Nanobody mutations against UPF0235 protein EF812_04715

Target, UPF0235 protein EF812_04715 from Methanosarcinales: MSLSNALHTIHDGVCIDVDVNAGAKFFQIQGYNQWRKRIEVRVSSVPQKGLANKELMVEFSTLFNVPLQKISICSGSTASKKSIKIHNISIDKVLRIVEDILHDG

Starting nanobody, numbered sequentially along the chain: EVQLVESGGGVVQPGRSLRLSCAASGFTFRFRPMHWVRQAPGKGLEWIGNIRISGSTNYNPSLKSLVTISRDDSTNTLYLQMNSLRAEDTAIYYCARASPKLEELSYWGKGTLVTVSS

Structure prediction before any mutation:
Amino acid sequence: MSLSNALHTIHDGVCIDVDVNAGAKFFQIQGYNQWRKRIEVRVSSVPQKGLANKELMVEFSTLFNVPLQKISICSGSTASKKSIKIHNISIDKVLRIVEDILHDG
Amino acid sequence: EVQLVESGGGVVQPGRSLRLSCAASGFTFRFRPMHWVRQAPGKGLEWIGNIRISGSTNYNPSLKSLVTISRDDSTNTLYLQMNSLRAEDTAIYYCARASPKLEELSYWGKGTLVTVSS
């Protein structure tokens, strides 16, 4: 329920607030920080030249079944706290998928 | 419950190829990266590689020329293709999945034994 506070409806899509930890062993949607209202994400890319941003967009493209060109970093492109815009998807679908991932079992 | 069941192990001659399978259940397979790990007799665990939900793979550099990981999301099955097998590839082979909370592999199958012997 509370993770919906990281999701914001936009025209024809959703903006997802994340907090990114680069240089991890593998890509993972790790959790939800209720104080920051951000979905915590680990990426395996080093934090340089947009590699983390590319990894995020590719992984989200596959996860949400949305073409890569419909995904963009709408804020925080150089920061760990980012917002990711995804078009052609409902907020309910995003919520269901992230909840499934975080349900661990 | 999360279940991972490896199959396809057995005795194989050096130089041959072998494909292992891992059947997954109890979770949404297509949403999870998956890993292969092996343990040779008397040795520690050796990470082989992983495959992301996108299909992109990462391999242990020492093994990357010998192995290919693939997945079939329609059958919830993870695969490990091994080529040019050698005696040192004798091991128990496990498929594994991480927990979201931890940067470690939390769910493991029972493994399938591969014995490479002439």

All structures and binding outcomes here are computed, not measured.

Step 1. The binder mutation R32K shortens a CDR1 arginine that salt-bridges target D100, lies against I101 and hydrogen-bonds to the backbone of both. Is predicted binding increased, decreased or unchanged? Result: Greatly decreased. No reliable pose emerges, perhaps because lysine cannot reproduce arginine's broad, flat tip. The starting design remains the incumbent, the best so far and the basis for the next step.

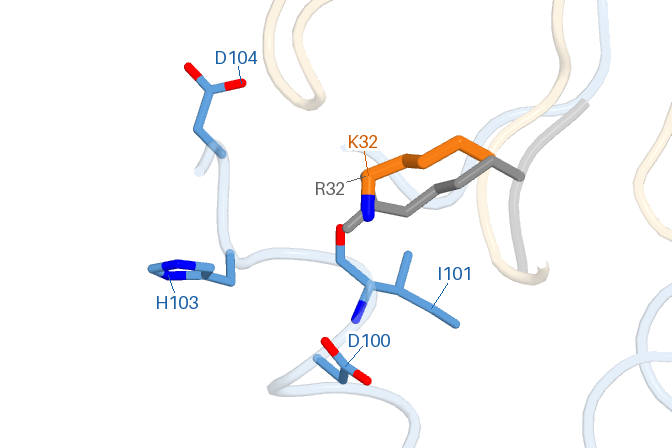
Binder mutation R32K, with the old side chain gray, the new one orange and target D100, I101 and D104 blue. Throughout, dashed lines are the polar contacts of just the one model drawn; some don't hold up in repeat predictions, and the text doesn't count them.

Step 2. P100S replaces a CDR3 proline that touches target Q30, L102 and D104 and hydrogen-bonds through its backbone to Q28. Could you say whether this is predicted to favour binding? Result: Neutral, so the incumbent stays. Serine hydrogen-bonds to target D104, but binder R32 loses its bonds to target D100. The gains and losses may cancel.

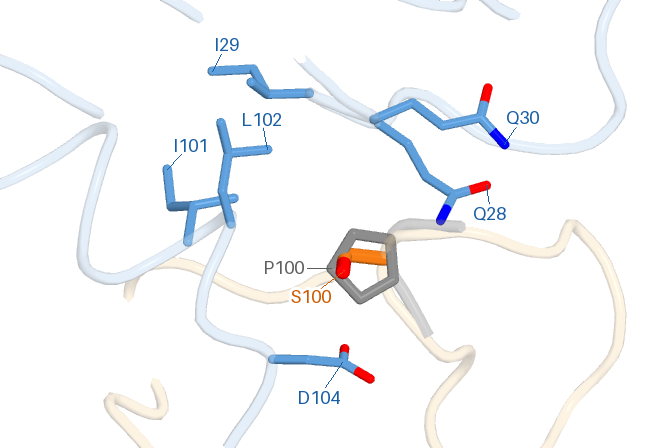
P100S with target Q28, Q30, L102 and D104.

Step 3. R32K/S99R changes the arginine on target D100 and I101 along with a CDR3 serine hydrogen-bonded to target Q28 and D104. Is the target expected to be bound less tightly? Result: Yes, far less tightly, and the pair is dropped. The complex cannot be modelled with confidence. R32K does that alone, so little is learned about S99R.

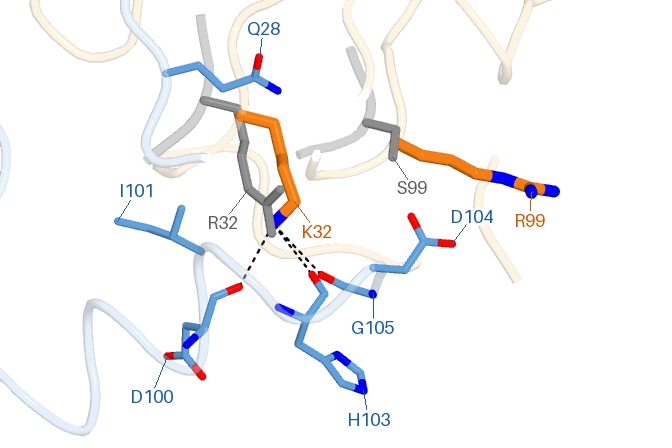
R32K/S99R with target Q28, D100, I101 and D104.

Step 4. S99Y/L102I alters the same serine, bonded to target Q28 and D104, and a CDR3 leucine that grazes Q28. Does predicted binding increase, decrease or hold? Result: It decreases, and the incumbent stands. Tyrosine keeps the backbone bond to target Q28 but not the bond to D104, while isoleucine only brushes Q28 and Q30. Binder R32 also loses its salt bridge, so weakened polar contacts may be responsible.

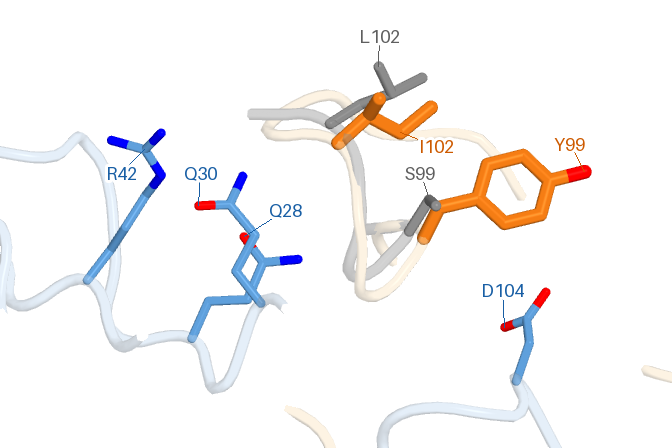
S99Y/L102I with target Q28, Q30, R42 and D104.

Step 5. R32F puts an aromatic ring in place of the arginine bonded to target D100 and I101. Is this a favourable change for predicted binding? Result: Yes, favourable, and the variant becomes the incumbent. Phenylalanine rests on target I101, D104 and G105. Binder F27 gains contact with target G105 and binder S54 a backbone bond to target E59, though binder S99 loses its hydrogen bonds. Given R32K, packing seems to matter more here than positive charge.

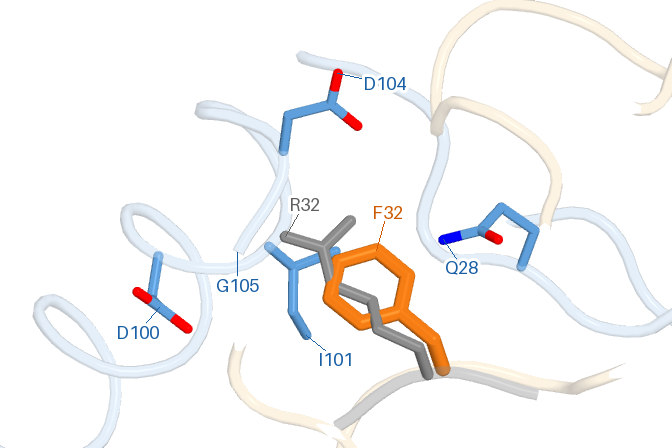
R32F with target D100, I101, D104 and G105.

Step 6. L102M changes the leucine that now lightly touches target F26 and R42. Will the target be bound less tightly in the model? Result: No, about equally tightly, and leucine stays. Methionine hydrogen-bonds to target R42 through its backbone, a contact that appears to add little by itself.

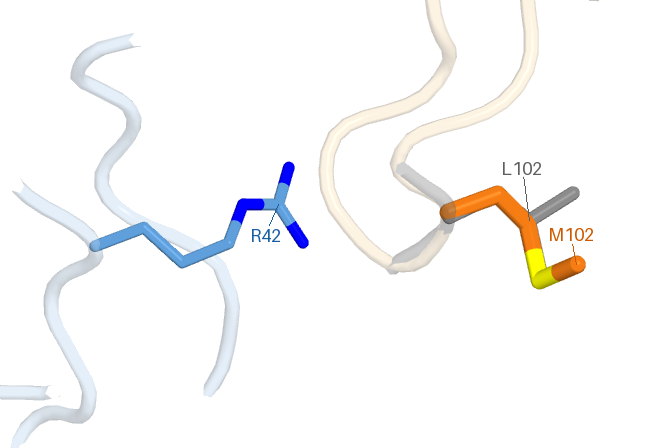
L102M beside target R42.

Step 7. H35W/S54Y enlarges a CDR1 histidine resting on target F26 and a CDR2 serine hydrogen-bonded to target E59. How would you classify predicted binding: increased, decreased or unchanged? Result: Sharply decreased, and neither mutation is kept. There is no dependable pose to inspect. Either large ring could crowd the interface, but their effects cannot be separated.

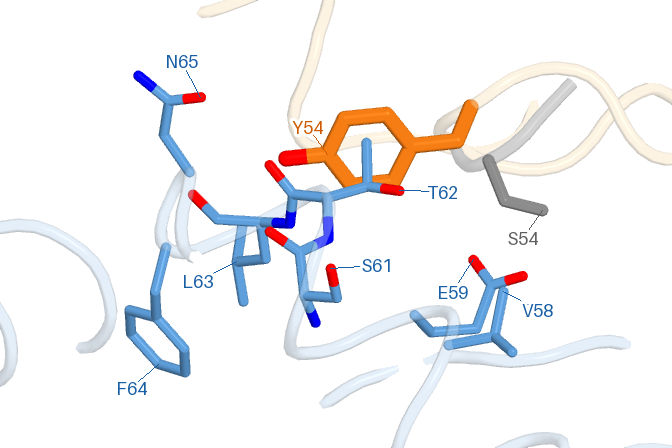
S54Y laid onto the incumbent's pose, near target V58, E59 and T62.

Step 8. I53V/R97K/L102V trims an isoleucine on target E59 and L63, an arginine that salt-bridges and hydrogen-bonds to target D104, and the leucine skimming target F26 and R42. Could you say whether the prediction is favourable? Result: No, unfavourable, so the incumbent holds. Binder V53 touches target T62 and L63, and the valines form backbone bonds to target E59 and R42. Lysine retains the salt bridge but not arginine's packing or bond to the target backbone, one possible cause of the decline.

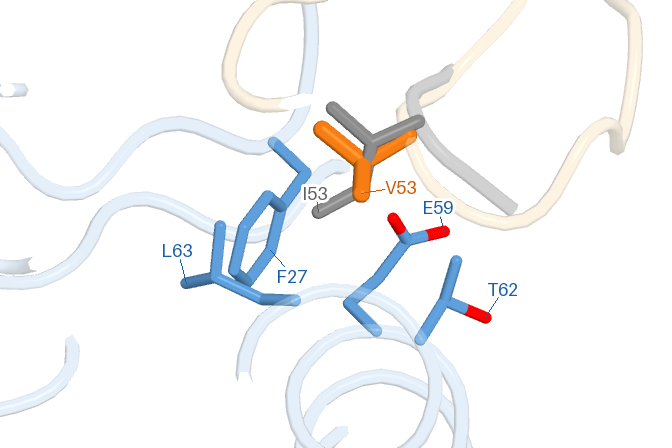
I53V with target E59, T62 and L63.

Step 9. N50V/S54K replaces a CDR2 asparagine at the fringe of target K25 and F26, and the serine bonded to target E59. Is looser binding expected? Result: Yes, much looser, and both are discarded. The binder's placement becomes uncertain. Lysine might seem a natural partner for glutamate, but no contacts are available to show what happens or which mutation is responsible.

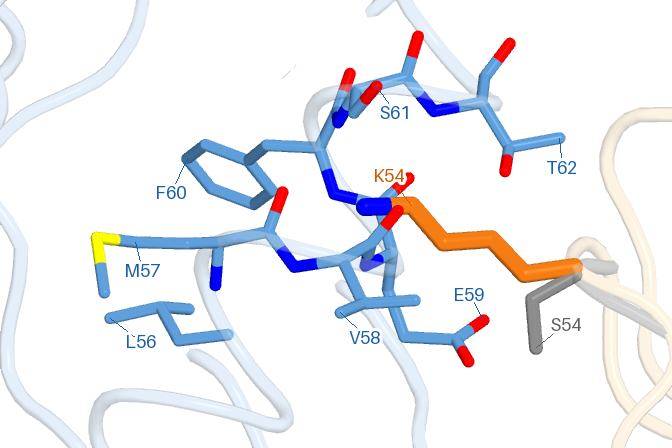
S54K laid onto the incumbent's pose, near target V58, E59 and T62.

Step 10. T28K lengthens a CDR1 threonine that hydrogen-bonds to target D100. Is computed binding increased, decreased or unchanged? Result: Decreased, so threonine stays. Lysine salt-bridges target D100 and makes a backbone bond with G105, while binder E103 loses its packing on target A24. These contacts do not readily explain the decline, and they show that an added salt bridge need not help.

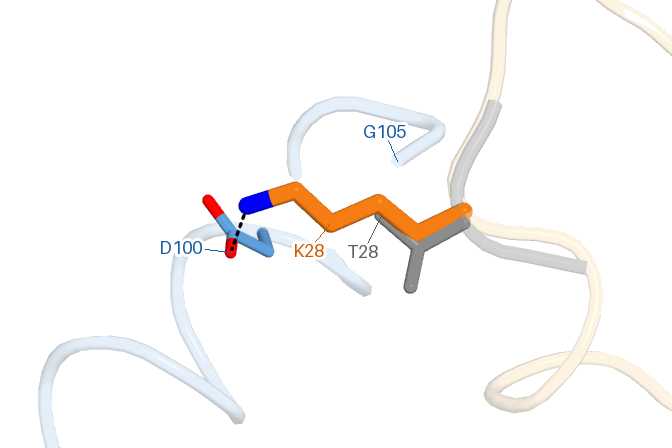
T28K with target D100 and G105.

Step 11. S99R/L102S changes two CDR3 residues with only glancing contacts, the serine near target D104 and the leucine near target F26 and R42. Would you call this favourable for predicted binding? Result: Yes, strongly favourable, and both join the incumbent. Arginine only brushes target R42 and D104, serine makes a backbone bond to R42, and binder P33 settles on target F26. The contacts hardly account for so large a gain, since methionine and valine make the same backbone bond. Positive charge near target D104 or removal of a poorly buried leucine may help, but neither is isolated.

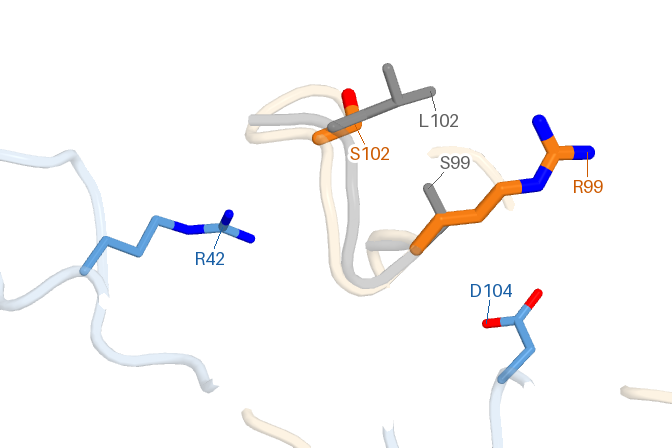
S99R/L102S with target R42 and D104.

Step 12. S54T/T57A/P100S alters the serine bonded to target E59, a CDR2 threonine with no lasting contact, and the proline that now touches target I101, L102 and D104 and bonds to R42. Is the target predicted to be bound less tightly? Result: No, more tightly, and all three are carried forward. Binder T54 lies against target E59 and T62, while binder A57 stays clear. Binder S100 keeps the bond to target R42 and adds bonds to D104 and the I101 backbone. Serine offers hydrogen-bond donors that proline lacks, which may help here, although P100S alone is neutral in step 2.

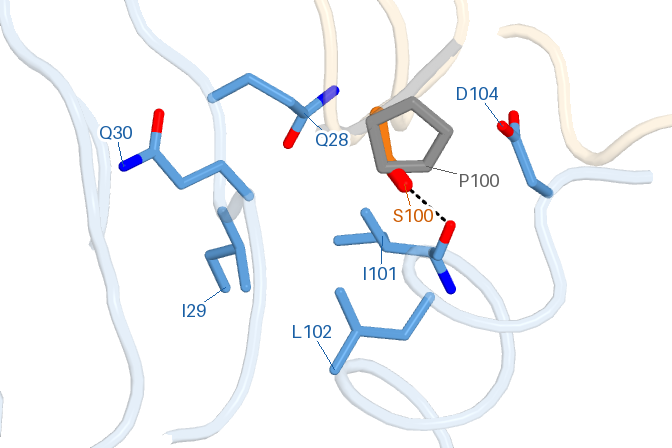
P100S with target I101, L102 and D104.

Step 13. R52N/I53V/S100P changes a CDR2 arginine grazing target S44 and E59, the isoleucine on target T62 and L63, and the serine bonded to target R42, I101 and D104. Does predicted binding rise, fall or hold? Result: It falls steeply, leaving the incumbent in place. Asparagine makes only faint contact, valine reaches target L63 but not T62, and proline gives up the hydrogen bonds to target I101 and D104. Losses in both loops may contribute.

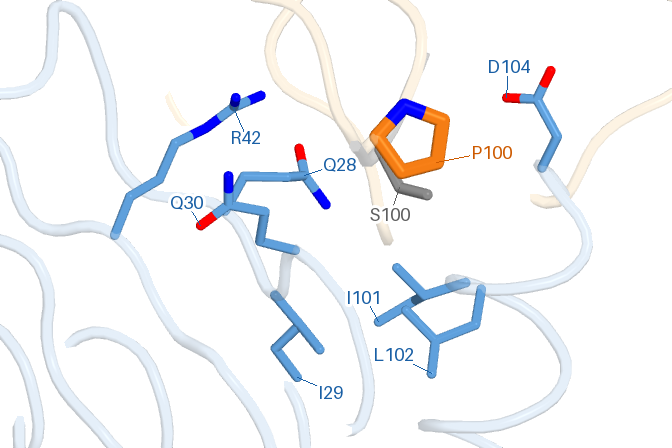
S100P with target R42, I101 and D104.

Step 14. R99G/S100P replaces the arginine now salt-bridged to target D104 and the serine bonded to target R42, I101 and D104. Could you say whether modelled binding benefits? Result: No, the change is very unfavourable and is not kept. Glycine makes a backbone bond to target Q28, and proline merely leans on D104. Binder R52 gains salt bridges to target E55 and E59, apparently too little to offset the polar contacts lost from CDR3.

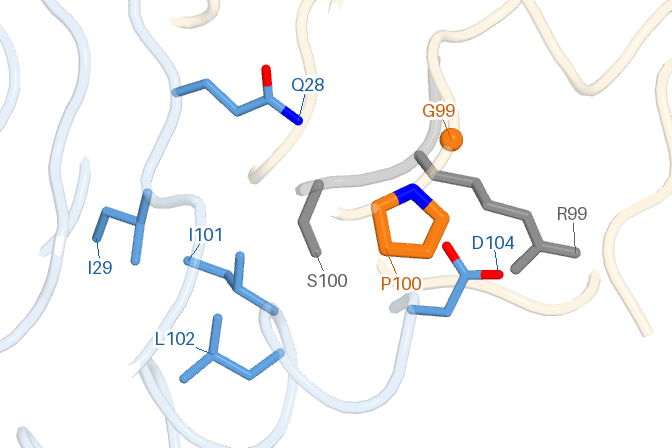
R99G/S100P with target Q28, I101 and D104.

Step 15. R30P replaces a CDR1 arginine that hydrogen-bonds to the backbone of target T62 and L63. Will the predicted hold on the target be weaker? Result: Yes, far weaker, and arginine stays. No trustworthy pose is found. Proline removes the side-chain donors and also restricts the backbone, so it may distort the loop.

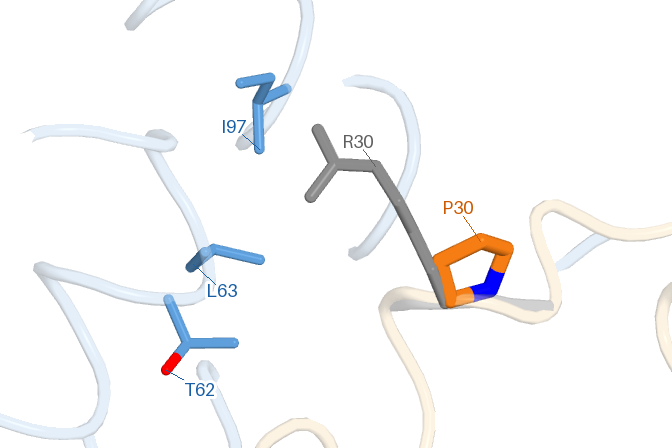
R30P laid onto the incumbent's pose, near target T62, L63 and I97.

Step 16. F27Y adds a hydroxyl to a CDR1 phenylalanine that just reaches target G105. Is expected binding increased, decreased or unchanged? Result: Essentially unchanged, and the incumbent is retained. Tyrosine makes no persistent contact, which suggests this position is peripheral to the interface.

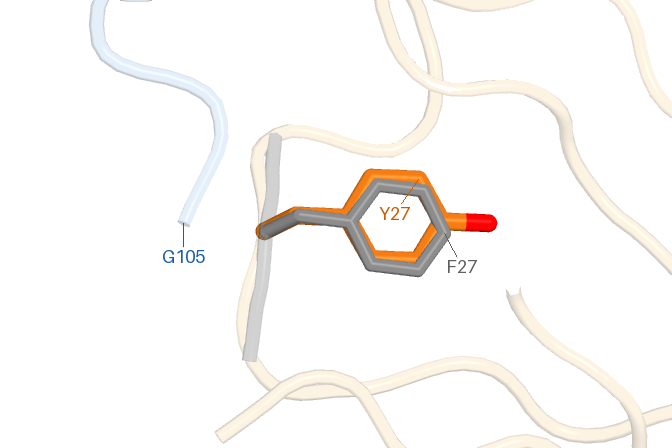
F27Y beside target G105.

Step 17. T28V/I53V/K101R changes the threonine bonded to target D100, the isoleucine on target T62 and L63, and a CDR3 lysine skirting target Q30 and R42. Is the combination predicted to be favourable? Result: No, highly unfavourable, and it is set aside. The model offers no convincing placement. Valine lacks threonine's hydroxyl, and I53V appears in two earlier declines, but no single mutation can be blamed.

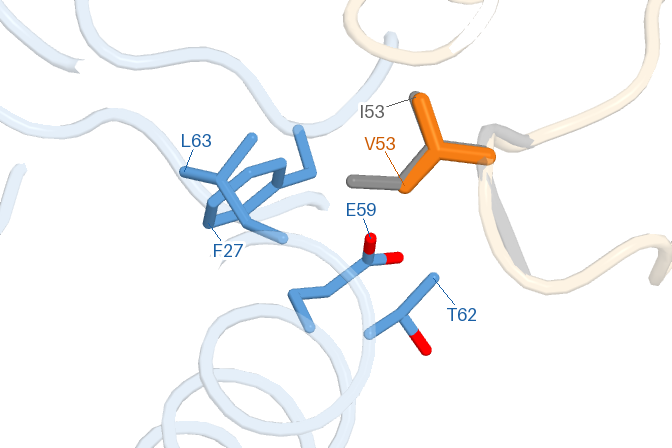
I53V laid onto the incumbent's pose, near target E59, T62 and L63.

Step 18. T28Y/S100T enlarges the threonine bonded to target D100 and the serine bonded to target R42, I101 and D104. Should we expect the target to be bound less tightly? Result: Yes, much less tightly by prediction, so the incumbent remains. Binder T100 preserves serine's hydrogen bonds, whereas tyrosine touches target D100 without bonding to it. That loss may matter, as may binder R99 losing its packing on target D104.

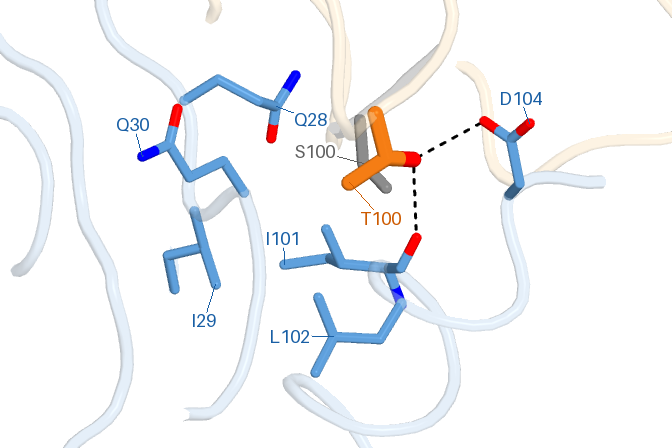
S100T with target Q30, I101 and D104.

Step 19. R30K substitutes lysine for the arginine bonded to the backbone of target T62 and L63. Is predicted binding increased, decreased or unchanged? Result: About unchanged, and the incumbent stays. Lysine has no stable contact with the target, so arginine's bonds seem dispensable. This points to backbone restriction as the likelier problem with R30P.

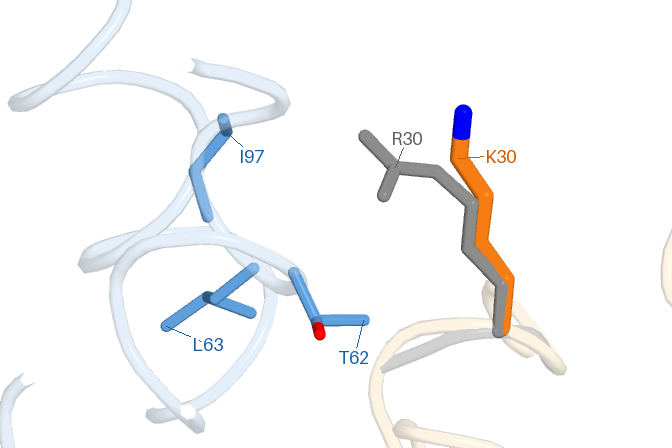
R30K with target T62, L63 and I97.

The best design overall carries R32F/S54T/T57A/S99R/P100S/L102S, has a confidently modelled interface and is predicted to bind far better than the start. Its sequence is: EVQLVESGGGVVQPGRSLRLSCAASGFTFRFFPMHWVRQAPGKGLEWIGNIRITGSANYNPSLKSLVTISRDDSTNTLYLQMNSLRAEDTAIYYCARARSKSEELSYWGKGTLVTVSS

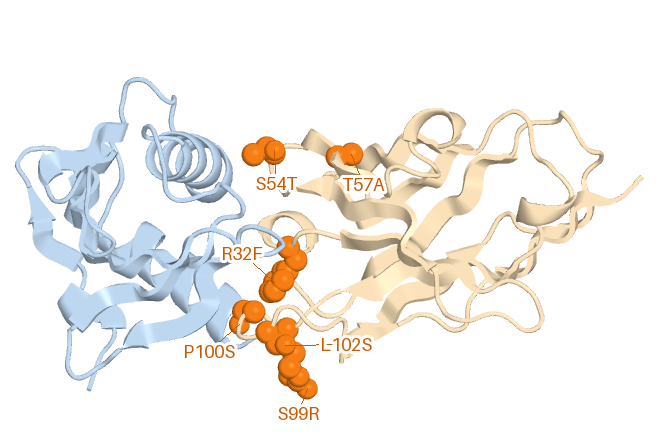
The whole final complex, with the target pale blue, the binder pale orange and side chains that differ from the start as orange spheres.

What does this target want from a binder? The predictions favour nonpolar packing on its helices: binder F31 on target L63, I97 and I101, binder F32 on target I101, and binder I53 and T54 around target T62. Of the retained mutations, only the aromatic ring at binder position 32 improves predicted binding when tried alone. A short hydroxyl side chain at binder position 28 suits target D100, while binder P33, H35, A98 and E103 gather around target F26.

In CDR3, the predictions favour arginines at 97 and 99 facing acidic target D104, with small serines at 100 and 102 whose backbones bond to target R42, although these preferences come from combined mutations. They argue against lysine at binder positions 28 and 32 and proline at 30. With less certainty about the cause, they also disfavour combinations that put bulky residues at binder positions 35 and 54, shorten 53 or restore proline at 100.